Mutating a helical minibinder against a PAS domain

One threonine stood out at the binding site of the target, a PAS domain-containing protein from Alphaproteobacteria: it offered a hydroxyl beside a greasy patch of prolines, leucines and isoleucines. A 78-residue minibinder met this site mainly through its third helix. All structures and binding outcomes here were computed, not measured.

Target sequence: MMFPELEADQTFLPSSYGGDIQALMAYWHRIHPTEGLPGRQHFDPIDVPELLPHIWLADVFRDPWRFRLRLIGTAIVAAAGRDSTGLWCDEAFVNFESSSACRHLITCAGDGVPVFCTAPALPKPGRRNLAHRLAQRVHLPLATDGRTTDVVLSLTRYLPA

Starting binder: MTADEVLDYVFEESEKELEEYLSKEESKKLVKEAIEVVKKLLEKNGIDVKFEPNSDEAKEVIQKLSDIVISLIKFLKF

Backbone model:
């Protein structure tokens, strides 16, 4: 059986993704400067307040690739049962480095492109589990200099079981 | 209950949730400002919120709006 993460590395948003992911994608396109990628400085939380509970930001580090959770929206915190802000993704999620989520973040940051996926929710230490098994995610590159992704802007939407 | 009554509960829930991170005075100021953003969002979309007190629908809306207020403050402050 093929996992939904095989949809990663798409530059076009399939219509099957929920309205909040569609809205964030549209917003990300709207904040582009004349050339290059938008940066964190172009993202204004006041523009998308209804999306913020489902948004998370990860700082991008290279050589080797590593991602640190800068901010996590309250709906994600509630579903996870804790606020992992400030932790590295490999500390916050079981087996993160071998996960499709890690590959998706690397693709987004490395290639400077949107990544979309539907995949099982990431497992957490202590066996706490979300009420549903699947999540839709979008990862969008942000680059302070317009070229090199230094923050990944992501939205996670948990699907009903 | 009315939209104003819902937002009063949102104020209380948001301030309570933020008490570990912010001073009481700073929390009240930021929550008040964030609620004004949410109020404008509701008005712009023509949303007239009316619920029975203590209904499951009212509780769900209060929680959803509180999540928006708290997340807004987190993304603006931190």
């Amino acid at each position: 059986m093929m996992f939904p993460e095989l949809e990663a590395d798409q530059t076009f948003l399939p219509s099957s993704y929920g309205g909040d992911i569609q809205a964030l994608m549209a917003y990300w396109h709207r904040i582009h400067p004349t050339e290059g990628l938008p940066g964190r400085q172009h993202f204004d939380p006041i523009d998308v307040p209804e999306l913020l509970p489902h948004i998370w930001l990860a700082d991008v580090f290279r050589d080797p690739w590593r991602f640190r959770l800068r901010l996590i929206g309250t709906a994600i915190v509630a579903a996870a049962g804790r606020d992992s802000t400030g932790l590295w993704c490999d500390e916050a999620f079981v087996n993160f480095e071998s996960s499709s989520a890690c590959r998706h973040l690397i693709t987004c940051a490395g290639d400077g492109v949107p990544v979309f996926c539907t995949a099982p929710a990431l497992p957490k230490p202590g066996r706490r589990n979300l009420a549903h098994r699947l999540a839709q995610r979008v990862h969008l590159p942000l680059a302070t200099d317009g070229r090199t992704t230094d923050v990944v802007l992501s939205l996670t939407r948990y699907l009903p079981a | 209950m009315t939209a104003d009554e819902v937002l009063d509960y949102v104020f209380e829930e948001s301030e309570k949730e933020l008490e570990e991170y912010l001073s009481k005075e700073e929390s009240k100021k930021l929550v008040k400002e964030a609620i004004e953003v949410v109020k404008k969002l509701l008005e712009k979309n023509g949303i007239d919120v009316k619920f029975e007190p203590n209904s499951d629908e009212a509780k769900e809306v209060i929680q959803k709006l509180s999540d928006i207020v708290i997340s807004l403050i987190k993304f603006l402050k931190f």

Each candidate was built on the incumbent, the best design so far, and compared with it. Mutations always refer to the binder.

The first candidate was D67Q+I68L+F75E+F78H. D67 had hydrogen-bonded to that threonine, target T74, while I68 lay on target P49, E50 and P53, and F78 on target L71. F75 had filled a pocket of target P45, L52, I55, L57 and L71. Predicted affinity decreased sharply, and no reliable pose emerged. Placing a charge in that nonpolar pocket was a likely contributor.

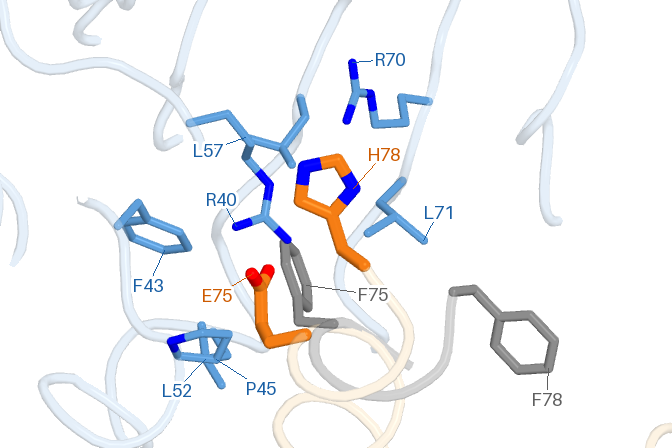
F75E+F78H laid onto the earlier pose near target P45, L52 and L71, with old side chains gray, new ones orange and target residues blue. The close-ups each come from a single predicted structure, whose polar contacts are dashed; the text follows the consensus of the predictions, so the two can differ.

D67N+S71H changed both residues that hydrogen-bonded to target T74. It ranked far worse, with an uncertain pose. A rigid ring may have fitted poorly where serine had sat against target L52 and P53.

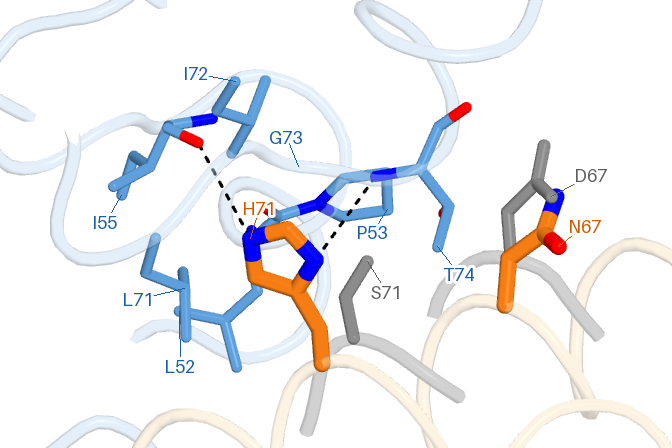
S71H+D67N beside target L52, P53 and T74.

In L41Y+K74R+L76V, L41 had grazed target E50, K74 had bonded to target D83 and the I72 backbone, and L76 had touched target P45 and I46. The predicted loss was large. Y41 reached target P49 and E50, and R74 kept lysine's bonds, but V76 lost contact and backbone hydrogen bonds involving target T74 disappeared. No single cause stood out.

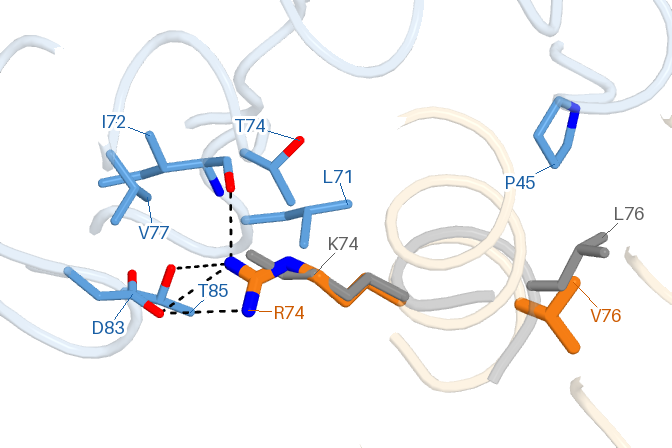
K74R+L76V with target P45, I72, D83 and T85.

L76I+F78M replaced the leucine on target P45 and I46 and the phenylalanine on target L71. Predicted affinity was about the same, so the incumbent stayed. I76 only brushed its partners and M78 still met target L71, suggesting some tolerance at this end of the binder.

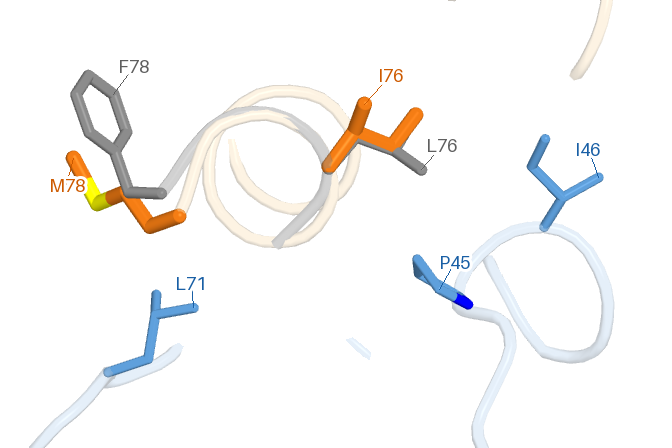
L76I+F78M near target P45, I46 and L71.

I70V+S71Y+L72F+L76M altered I70 and S71, both at target T74, and two leucines covering target P45 and I46. The predicted effect was strongly negative, leaving no dependable pose. Rings at binder positions 71 and 72 may have crowded the interface.

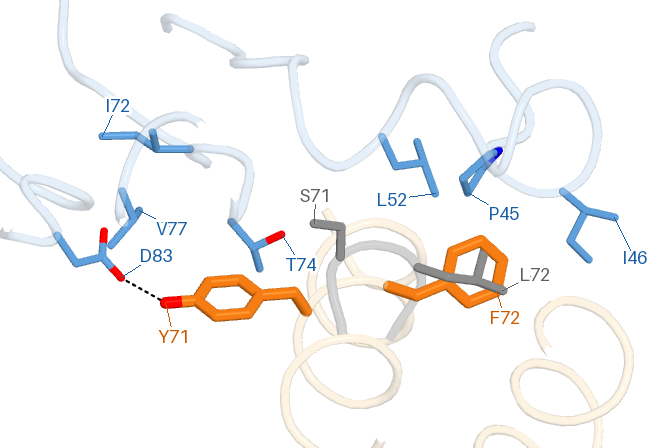
S71Y+L72F among target P45, I46, L52 and T74.

D67M+I68M+I70Y+F75V changed two neighbors of target T74, the isoleucine over target P49, and the pocket phenylalanine. This candidate ranked far worse and could not be placed reliably. Valine may have underfilled the pocket, and methionine could not reproduce aspartate's hydrogen bonding.

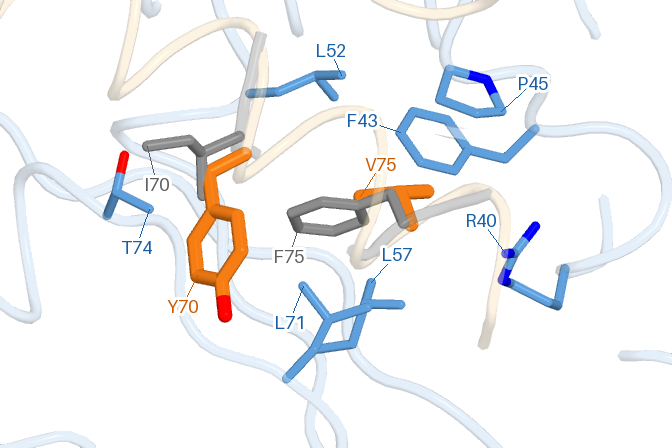
F75V+I70Y with target P45, L52, L71 and T74.

I70V+L72Y+F75L involved I70 on target T74, L72 on target P45, I46 and L52, and F75 in the pocket. It was predicted to destabilize the complex greatly, and its pose was unresolved. A smaller pocket residue and a bulkier neighbor plausibly spoiled the fit.

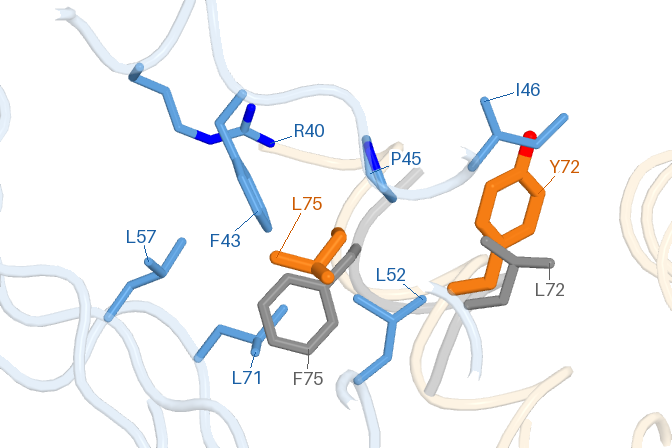
F75L+L72Y near target P45, I46, L52 and L57.

In L18M+L41W+I68M, L18 had lacked lasting target contact, L41 had skimmed target E50, and I68 had rested on target P49, E50 and P53. Predicted affinity increased, making this the incumbent. W41 and M68 both lay against target P49 and E50, and W41 hydrogen-bonded to that glutamate, while M18 stayed off the interface. An indole can cover a proline while donating a hydrogen bond, which may explain the gain, although no mutation was tested alone.

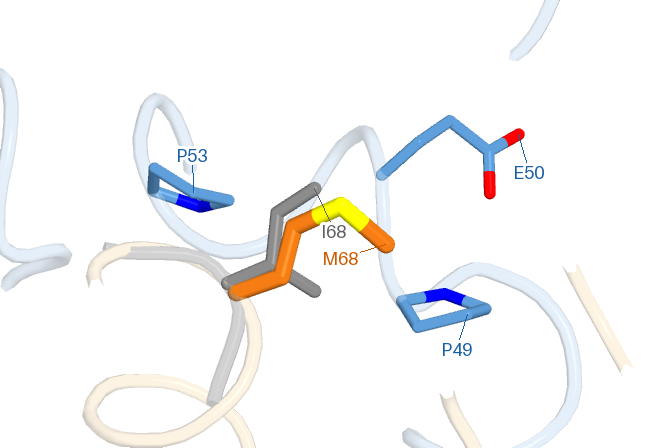
I68M beside target P49, E50 and P53.

V37T+F75W changed V37, now on target I46, and the pocket phenylalanine. The predicted effect was negative. T37 kept its contact, but W75 lost target I55 and the backbone hydrogen bond to target R40, and binder S71 lost its bonds to target T74. The larger ring probably displaced the helix.

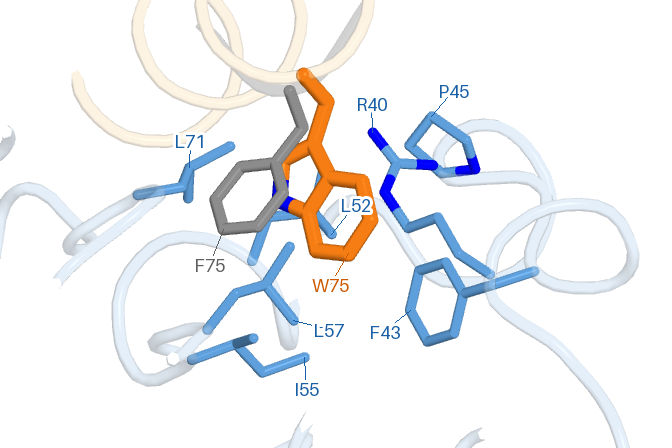
F75W among target R40, L52, I55 and L57.

M68E+L72F+K74Y replaced M68 on target P49 and E50, L72 on target P45, I46 and L52, and the lysine paired with target D83. A large predicted loss followed, without a trustworthy pose. Repulsion between binder E68 and target E50 may have contributed, as may the added rings.

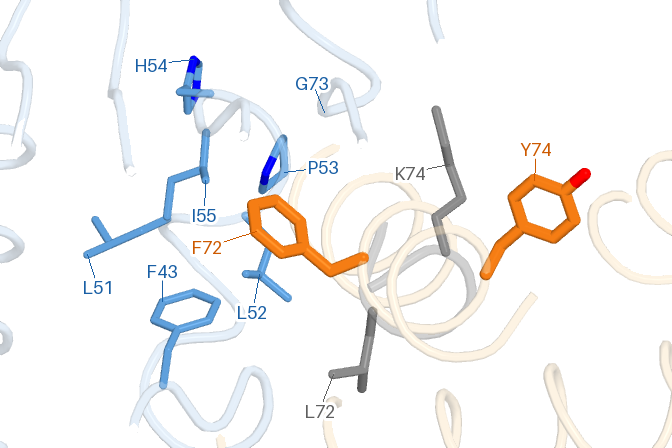
L72F+K74Y laid onto the earlier pose near target F43, L52 and I55.

In D67T+F75Y+L76I, D67 had bonded to target T74, F75 had occupied the pocket, and L76 had met target P45 and I46. Predicted affinity decreased steeply. T67 lost the side-chain bond, I76 made only light contact, and Y75 added a hydrogen bond to the backbone of target I55. That bond perhaps failed to repay the cost of burying a hydroxyl.

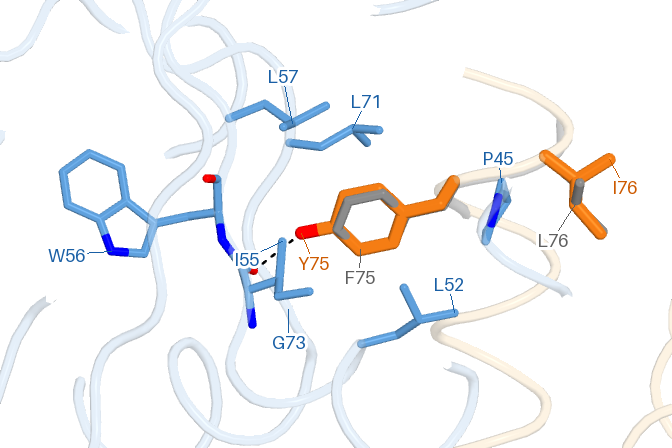
F75Y+L76I with target P45, L52, I55 and L57.

V37H+L72F+K74L+L76F changed three residues touching target I46 and the lysine bonded to target I72 and D83. It ranked far worse. The new rings all touched the target, while L74 traded lysine's bonds for contact with target L71. Extra bulk around target P45 and I46 was a possible cause.

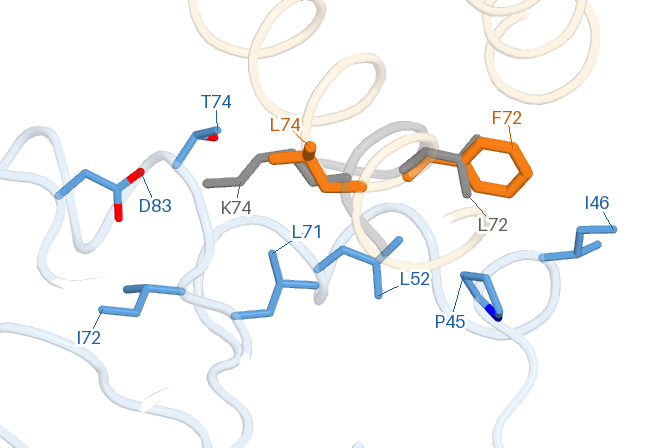
L72F+K74L near target P45, I46, L71 and D83.

S14A+S71M replaced one serine away from the interface and another hydrogen-bonded to target T74. It was predicted to stabilize the complex and became the incumbent. A14 made no lasting contact, but M71 spread across target L52, P53, L71, G73 and T74. Broader packing by a flexible chain apparently outweighed the lost hydrogen bonds, though S71M was not tested alone.

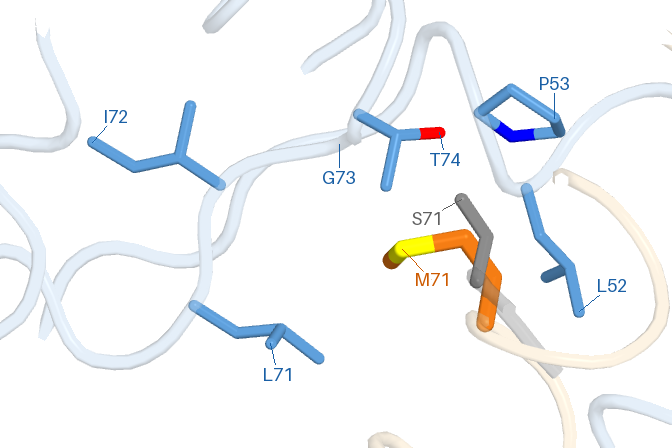
S71M among target L52, P53, L71, G73 and T74.

M71L+K74L exchanged that methionine and the lysine, which now rested on target L71. The predicted effect was strongly negative. Leucine at binder position 71 no longer reached target L71 or G73, suggesting that a shorter, branched chain fitted less well. L74 kept its contact, but losing the charge may also have mattered.

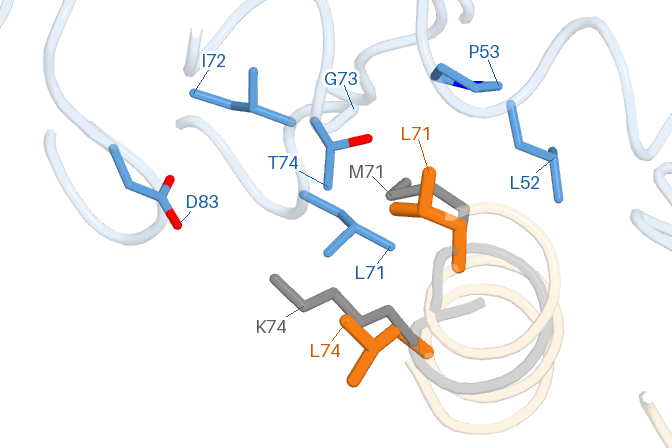
M71L+K74L with target L52, P53, L71 and G73.

In V37I+W41R+D67Y, V37 had touched target I46, W41 target P49 and E50, and D67 target P53 and T74. The candidate ranked far worse, even though R41 formed a salt bridge with target E50 and I37 kept its contact. Y67 lacked the hydrogen bond to target T74, and that loss or the missing indole may have outweighed the new bonds.

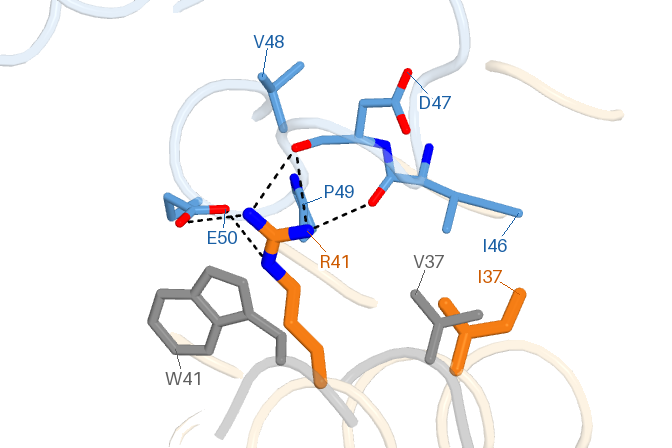
W41R+V37I beside target I46, D47, P49 and E50.

D67N+L72Y altered the aspartate bonded to target T74 and the leucine on target P45, I46, P49 and L52. The result was a predicted loss. N67 preserved aspartate's contacts, whereas Y72 lost target P49 and L52, making the tyrosine the likelier cause.

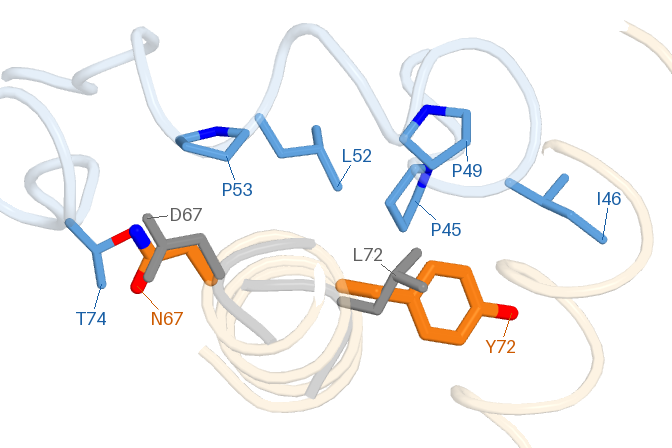
L72Y+D67N near target P45, P49, L52 and T74.

Y9R+K50N+L76K+F78N changed three residues then without lasting target contact, plus F78, which grazed target R70. It brought a predicted gain and became the incumbent. Only N78 engaged the target, lying against R70 and forming a backbone hydrogen bond to it. This may have anchored the binder's tail, though the other mutations could have contributed.

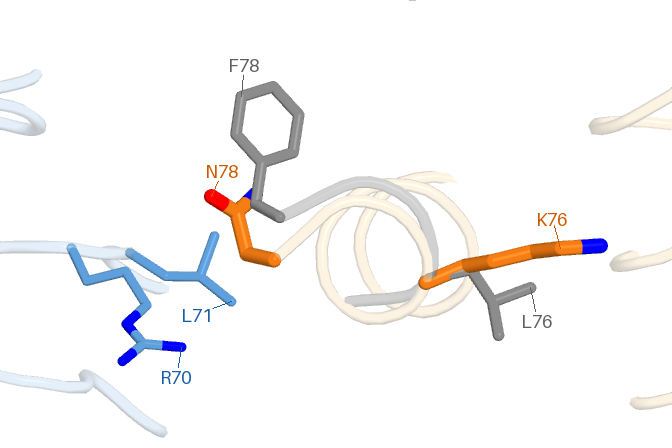
F78N+L76K with target R70 and L71.

That candidate was the best overall and ranked far better than the start in predicted affinity. It carried Y9R+S14A+L18M+L41W+K50N+I68M+S71M+L76K+F78N.

Final binder: MTADEVLDRVFEEAEKEMEEYLSKEESKKLVKEAIEVVKKWLEKNGIDVNFEPNSDEAKEVIQKLSDMVIMLIKFKKN

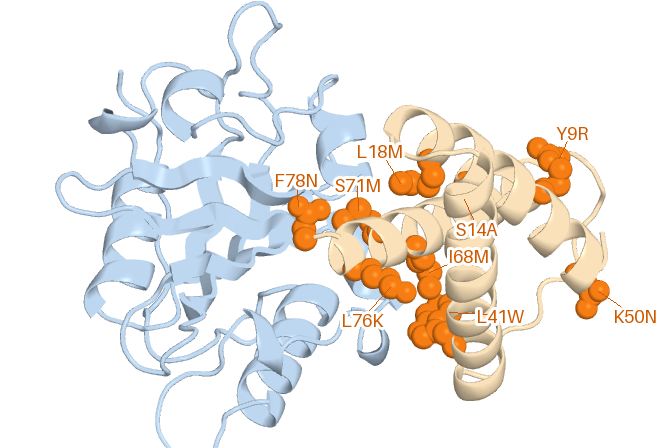
The final complex, with the target pale blue, the binder pale orange and side chains that differ from the start as orange spheres.

The predictions favored a nonpolar center on the binder's third helix: phenylalanine at 75 in the pocket, leucine at 72 over target P45, I46, P49 and L52, and a long, flexible methionine at 71. Around it, they favored binder W41 and M68 over target P49 and E50, V37 on target I46, D67 hydrogen-bonded to target T74, K74 along target L71, and N78 at target R70. Binder position 76 needed no lasting contact.

Candidates ranked worse whenever they replaced binder F75, D67 or K74, or put a ring at binder position 71 or 72. Those changes always came with others, so the case for avoiding each remained an inference. Extra polar bonds did not by themselves ensure a predicted gain, and the models appeared to prefer side chains shaped to fit the target's nonpolar patch.